A binder for this site on a Nocardiaceae dehydratase faces a mixed chemical problem. It has to pair with the backbone along a strand edge while covering a neighbouring surface where aromatic, aliphatic and polar side chains lie close together. All structures and outcomes here come from a structure prediction model, so real binding may differ.

Target sequence: MTDTAPTPDLAEFPLRRRGAYFEKFETGKVFPHHWGRSITTADNVLFSTALAHWSPLYLNAEYARAHGHKDSQLNPFLVLCTVVGLSVEDLSESAGPFLGIEECVFERPVYPGDTVRTESVVLDSRPSASRPGYGIVTWRTTAFDQNDEVILRFVRKNLLAGQKLL

Starting binder, 84 residues: GSSVTLDIDPNNPNVLDITLRIRRDDDDDDLAEFMREVLRRLRELLQAMLRFVEDPDEPFTMNMHVKYGDDDDNDIEINIRIEK

The predicted pose of the binder on its target:
Amino acid sequence: MTDTAPTPDLAEFPLRRRGAYFEKFETGKVFPHHWGRSITTADNVLFSTALAHWSPLYLNAEYARAHGHKDSQLNPFLVLCTVVGLSVEDLSESAGPFLGIEECVFERPVYPGDTVRTESVVLDSRPSASRPGYGIVTWRTTAFDQNDEVILRFVRKNLLAGQKLL
Amino acid sequence: GSSVTLDIDPNNPNVLDITLRIRRDDDDDDLAEFMREVLRRLRELLQAMLRFVEDPDEPFTMNMHVKYGDDDDNDIEINIRIEK
């Protein structure tokens, strides 16, 4: 006897994520990734400690000011990881392996307290010749600060399952 | 057996080329030590990138590509190129 709720047996229904299949990513489609993130001195300290890389440019505001900056800068790879993390829910979190980042350009320094938001546009989506049932999707991701100035941009590629495979 | 190898090309002051190869042998009995070695090499990789780009006034570009092994193969190869 099953319980009184109509709970189907999950073995009878394959679990899949329909929103992630590569055919849904039409060239030109824009994803304004809704929420942003402020990045802080604490994030910079944690990142530097995890890497055992303590450059004074990222950790010493007096050093940074002596070298012409308004404050210690955020580590550029911390910023990159943050930007990628802001985009994944809309693009690829559940759908397939990461293939790379191309043309990654850091347009301006980011400082503690700056708020980053991102958006992505589909550049290409095509079937994979080497992985039947999969496609390769290419996006351009652009990150902006609180003043709408571009801070970082790159092209990203993922392998994603197709609709029939899901 | 399992291996994690990191190759950093030292030949050009304006270009950094890094290759990280991660190969897991499913017959190995020490997953924790393998994972520690992977993390150690990733840290070394990021440290090399940071030392290369430490001049904030010198712009750079980065390209990264990831290659996965065949269906039965857990090999991963990561190639990074930074150009000043």
């Amino acid at each position: 006897m099953t319980d009184t709720a109509p709970t189907p047996d999950l073995a009878e229904f394959p679990l899949r994520r329909r929103g992630a299949y590569f055919e849904k990513f039409e060239t030109g489609k824009v994803f304004p990734h809704h929420w942003g993130r402020s990045i802080t001195t604490a994030d910079n300290v944690l990142f530097s400690t995890a890497l055992a890389h303590w450059s004074p440019l990222y950790l010493n505001a007096e050093y940074a000011r002596a070298h012409g900056h308004k404050d210690s800068q955020l580590n550029p790879f911390l910023v990159l990881c943050t930007v990628v993390g802001l985009s994944v829910e809309d693009l690829s979190e559940s759908a397939g392996p990461f293939l790379g980042i191309e043309e990654c350009v850091f347009e301006r320094p980011v400082y503690p307290g700056d708020t980053v938001r991102t958006e992505s546009v589909v550049l290409d989506s095509r079937p994979s010749a080497s992985r039947p049932g999969y496609g390769i999707v290419t996006w351009r991701t652009t990150a902006f600060d609180q003043n709408d100035e571009v801070i970082l941009r790159f092209v990203r590629k993922n392998l994603l399952a197709g609709q029939k495979l899901l | 057996g399992s291996s994690v190898t990191l190759d950093i090309d030292p030949n050009n002051p304006n270009v950094l080329d890094i290759t990280l190869r991660i190969r897991r042998d499913d017959d190995d009995d020490d997953l924790a030590e393998f994972m520690r070695e992977v993390l150690r090499r990733l840290r070394e990789l990021l440290q090399a990138m940071l030392r290369f780009v430490e001049d904030p006034d010198e712009p750079f570009t980065m390209n990264m590509h990831v290659k996965y092994g065949d269906d039965d193969d857990n090999d991963i190869e990561i190639n990074i190129r930074i150009e000043k």

The binder's third strand runs along target residues 98 to 106, and its first helix lies across target L51, H53 and F77. Each mutant is made from the best design so far and compared with it, and only improvements are carried forward.

The first mutant, L50N, replaces a helix leucine that rests against target H53 and F77. Put simply, the change is predicted to make the binder stick less tightly. The asparagine hydrogen-bonds to H53 but gives up F77, and binder V53 loses that ring too. The polar bond probably does not repay the lost nonpolar contact.

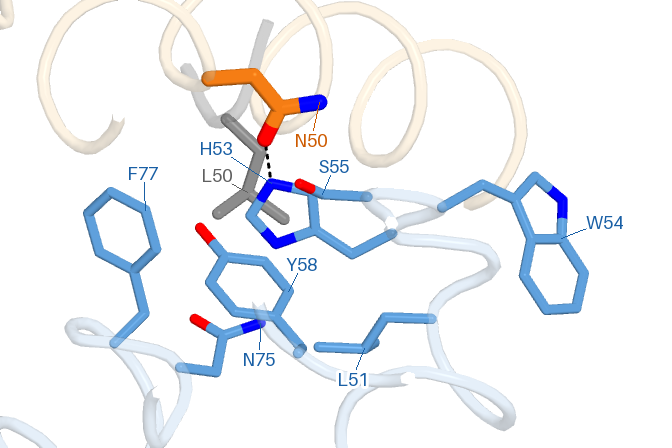
L50N near target H53 and F77, with the old side chain in gray, the new one in orange and target residues in blue. Only one of the repeated predictions is pictured each time, with dashes for its possible hydrogen bonds; the description keeps to bonds found in a majority of the models.

L50K swaps the same leucine, beside target H53 and F77, for lysine. The sequence containing it is predicted to bind far more loosely. Lysine still lies against H53 but not F77, and binder Q47 loses its hydrogen bond to the backbone of target L51. A charge is likely costly in a spot that a nonpolar side chain had filled.

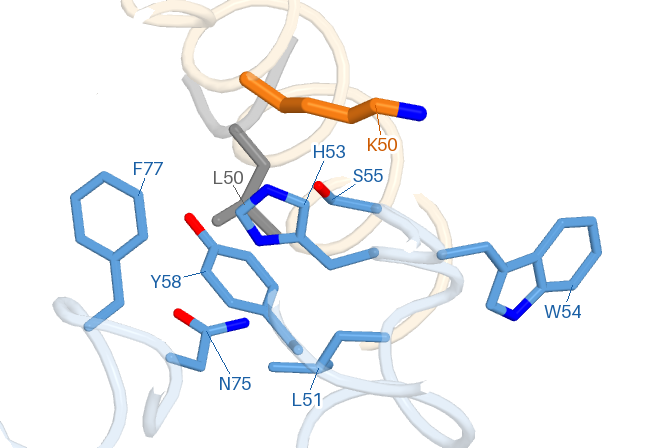
L50K with target L51, H53 and F77.

R43K alters a helix arginine that leans on target L51. Predicted binding moves neither up nor down. Lysine keeps that contact, plausibly because it offers much the same thing, a long hydrocarbon stem with a positive tip.

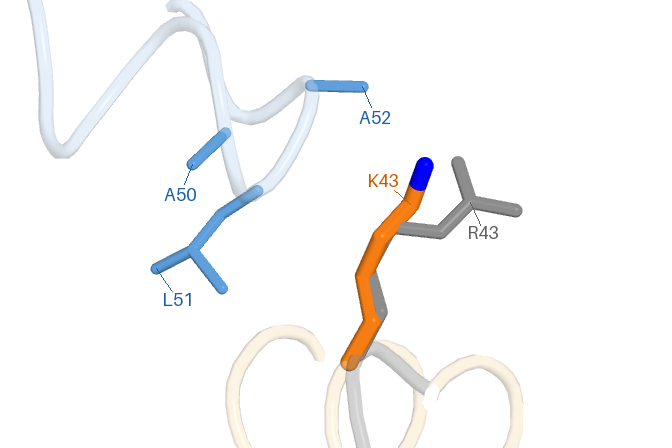
R43K beside target A50, L51 and A52.

M49E puts glutamate in place of a helix methionine that touches target F77. In modelled binding, the best design so far has a large advantage over this mutant. The glutamate still touches F77 and hydrogen-bonds to target H53 and Y58, but the binder shifts, and its R43 and Q47 lose contacts with target L51. Satisfying a partly buried carboxylate may pull the helix out of its better fit.

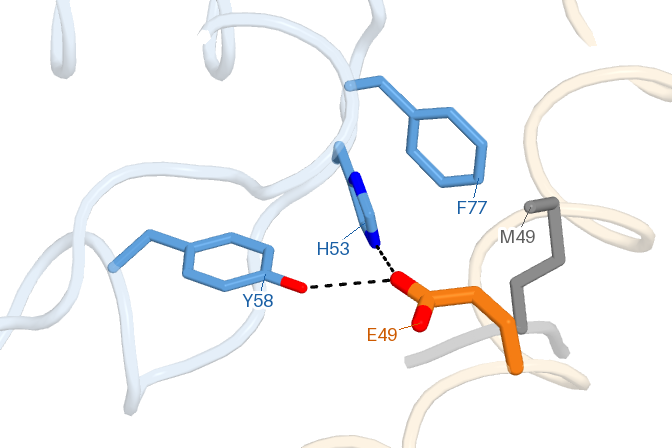
M49E with target H53, Y58 and F77, the old binder overlaid on the new pose.

R51D changes a helix arginine that only grazes target H53. With the binder modified this way, its predicted affinity rises. The aspartate hydrogen-bonds to H53, and binder Q47 now also lies against that ring. A short acidic side chain seems a better partner for this histidine than a long basic one. R51D is carried forward.

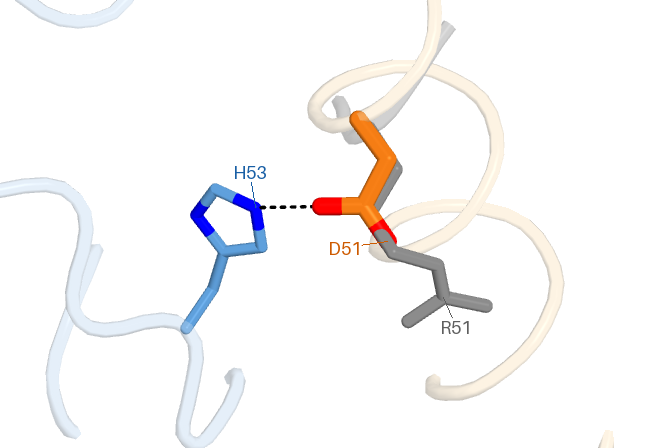
R51D next to target H53.

R43L replaces the arginine that leans on target L51 with leucine. In short, the binder is expected to hold the target less tightly. Leucine keeps the L51 contact, so the local contacts do not explain the result. Since lysine is tolerated here, a positive or water-friendly tip may matter.

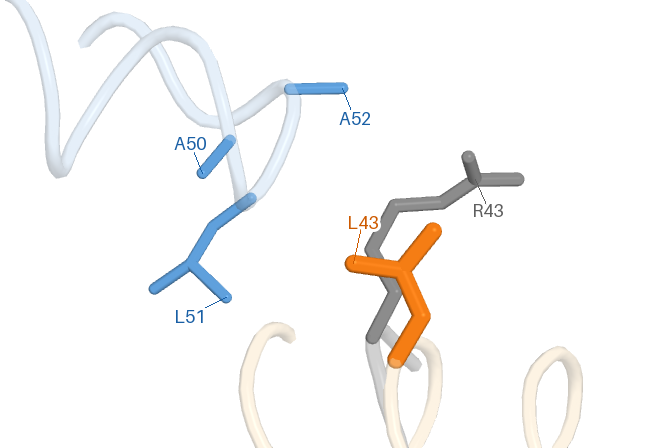
R43L beside target A50, L51 and A52.

L50F enlarges the leucine that now sits among target H53, Y58, N75 and F77. This sequence is computed to bind much more loosely. The phenylalanine touches target L51, H53 and F77 but not Y58 or N75, and binder Q47 loses its hydrogen bonds to the target backbone. Taken with the asparagine and lysine mutants, this suggests that leucine's shape matters as well as its nonpolar character.

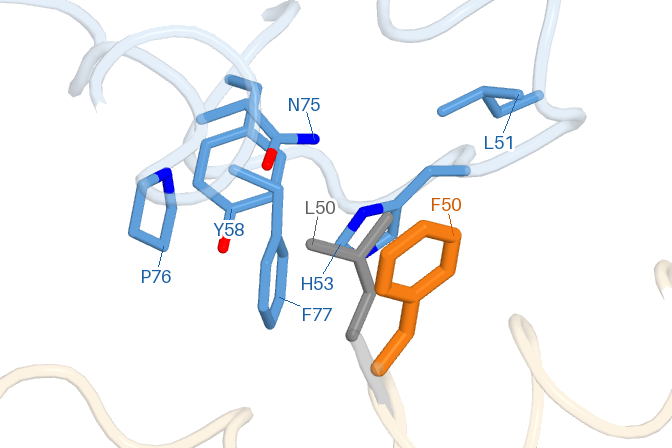
L50F among target L51, H53, Y58, N75 and F77.

F60R acts on the third strand, where the phenylalanine nestles against target P76, F77 and F106 and pairs with the backbone of F106. The direction of predicted binding is steeply downward. Arginine keeps the backbone hydrogen bond but none of the packing, probably because its charged end is a poor match for this nonpolar cluster.

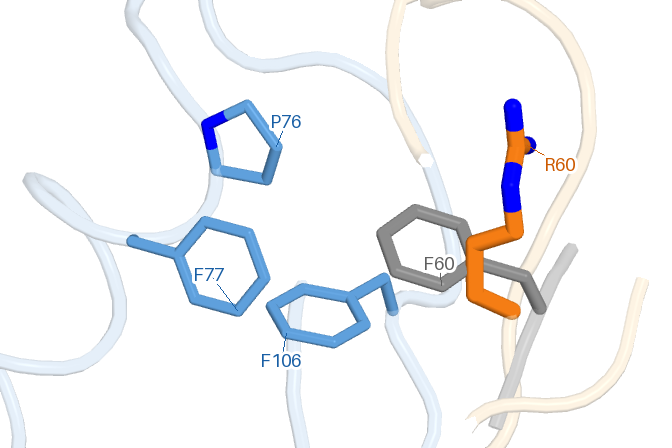
F60R with target P76, F77 and F106.

F60L puts a smaller nonpolar residue where that ring meets target P76, F77 and F106. Comparing predicted binding, the advantage goes to the best design so far. Leucine retains the backbone bond and the packing with F106 but no longer reaches P76 or F77. It appears to have suitable chemistry and too little bulk, which would explain a milder loss than with arginine.

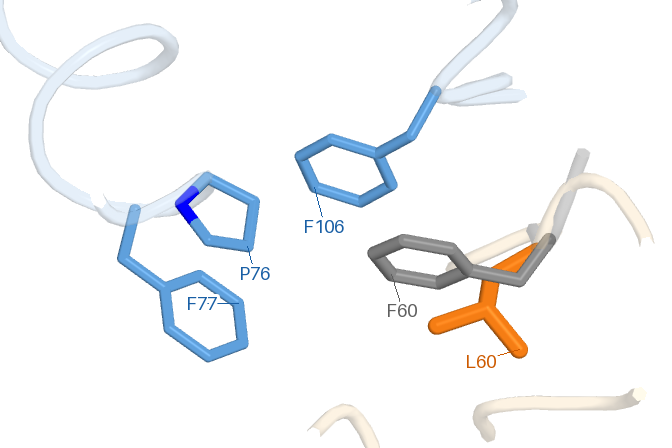
L60 of the F60L change with target P76, F77 and F106.

D51Q exchanges the aspartate that hydrogen-bonds to target H53 for a longer, neutral amide. Through this change, the binder's computed affinity falls. Glutamine hardly meets the histidine, much like the original arginine. The bond seems to need aspartate's charge, its short reach or both.

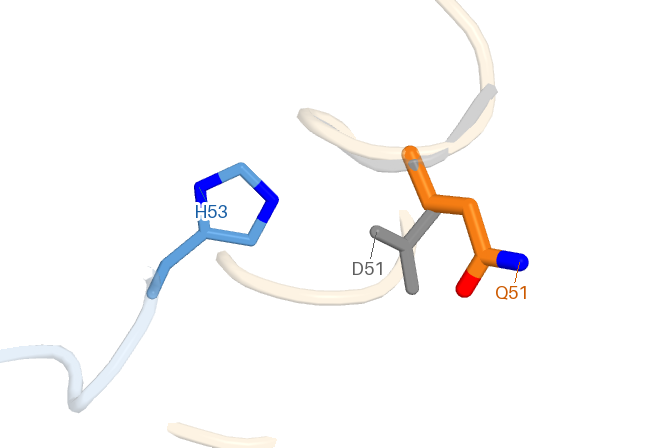
D51Q next to target H53.

E58Y replaces a glutamate with no lasting target contact, in the loop between the binder's helix and third strand. Put simply, the binder is predicted to stick more tightly. The tyrosine lies against target F106, E107, R108 and P109 and hydrogen-bonds to target Q73. Its ring and hydroxyl probably let it cover unused surface while satisfying a polar neighbour. Binder E54 also gains a hydrogen bond to target S55. E58Y is carried forward alongside R51D.

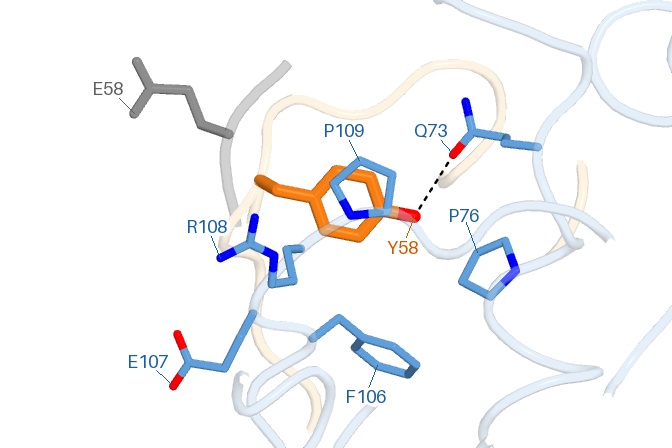
E58Y among target Q73, F106, E107, R108 and P109.

Q47R alters a helix glutamine that hydrogen-bonds to the backbone of target L51. The sequence containing it is expected to bind with about the same tightness. Arginine bonds to the backbone of target A52 instead, apparently an even trade between hydrogen-bond donors.

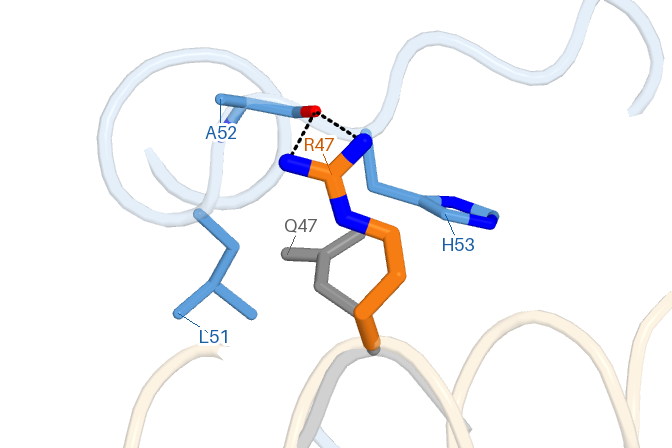
Q47R beside target L51, A52 and H53.

F60W enlarges the strand phenylalanine, which in this design touches target P76 and F106. Predicted binding shows no clear movement in either direction. Tryptophan keeps those contacts and the backbone bond, and also reaches target F77. The cluster seems to accept either aromatic side chain without rewarding the extra size.

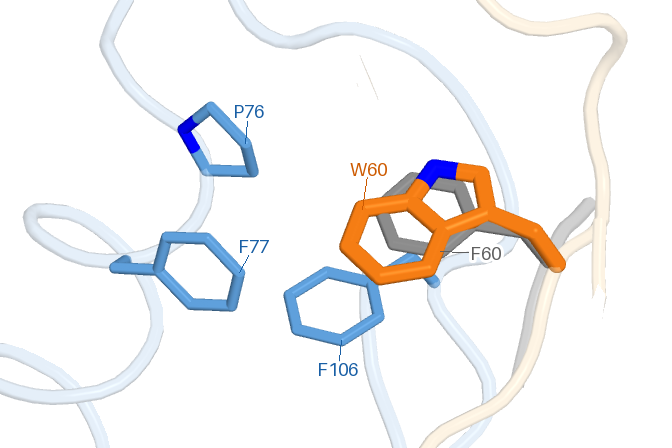
F60W with target P76, F77 and F106.

H65D replaces a strand histidine that rests on target E102 and hydrogen-bonds to it. Against the best design so far, modelled binding is a tie. The aspartate leaves E102 and only brushes target L99 and G100. The histidine's bond is probably worth little, perhaps because water competes for it.

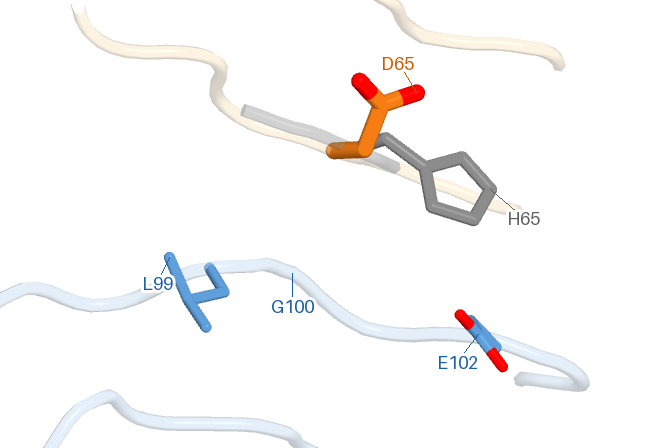
H65D near target L99, G100 and E102.

Y58S removes the binder's loop ring that spans target F106 to P109 and bonds to target Q73. With this modification, predicted affinity falls. Serine makes only glancing contact with F106, and binder E54 lets go of target S55. A hydroxyl on so short a side chain apparently cannot replace tyrosine's reach and surface.

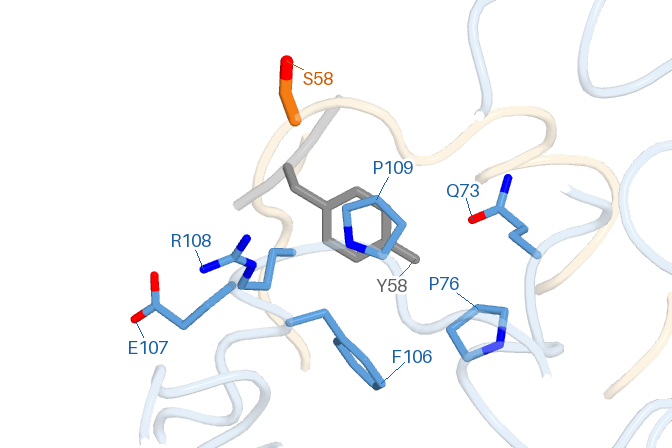
Y58S among target Q73, F106, E107, R108 and P109.

E54R reverses the charge of a loop glutamate that touches and hydrogen-bonds to target S55. Simply put, the binder is expected to stick much as before. Arginine only skims the nearby target surface, while the backbone of binder V53 gains a hydrogen bond to target Y58. Either the S55 bond contributes little or the new contacts offset its loss.

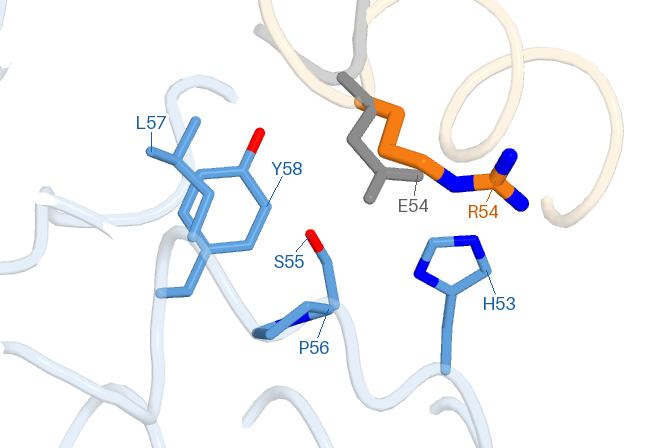
E54R near target H53, S55, L57 and Y58.

The best design overall carries R51D and E58Y and is predicted to bind more tightly than the start, with a confidently modelled interface.

Final sequence: GSSVTLDIDPNNPNVLDITLRIRRDDDDDDLAEFMREVLRRLRELLQAMLDFVEDPDYPFTMNMHVKYGDDDDNDIEINIRIEK

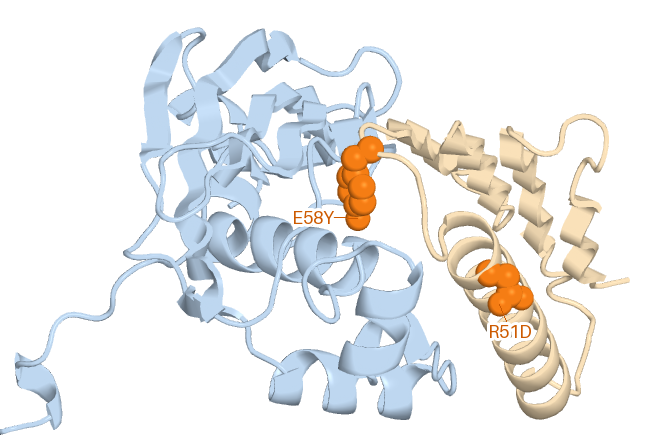
The whole final complex, with the target in pale blue, the binder in pale orange and the side chains changed by R51D and E58Y as orange spheres.

The predictions favor a binder that pairs with the target's strand edge, here through the backbones of binder F60, M62, M64 and V66, and covers target F77 with nonpolar helix residues, here M49 and L50. They favor an aromatic side chain at binder position 60, either phenylalanine or tryptophan, against target P76 and F106. Around that core, they reward aspartate at binder position 51 for target H53, and tyrosine at binder position 58 for target Q73 and the stretch from F106 to P109. Binder position 43 does better with arginine or lysine than with leucine, while positions 47, 54 and 65 each tolerate the one change tried.

The changes to avoid in the binder are charged residues in the core, as tried at 49, 50 and 60, a polar or aromatic replacement for L50, and smaller side chains at 58 or 60. In these predictions, a new hydrogen bond helps where the old residue contributed little, but it does not make up for disturbing the nonpolar core.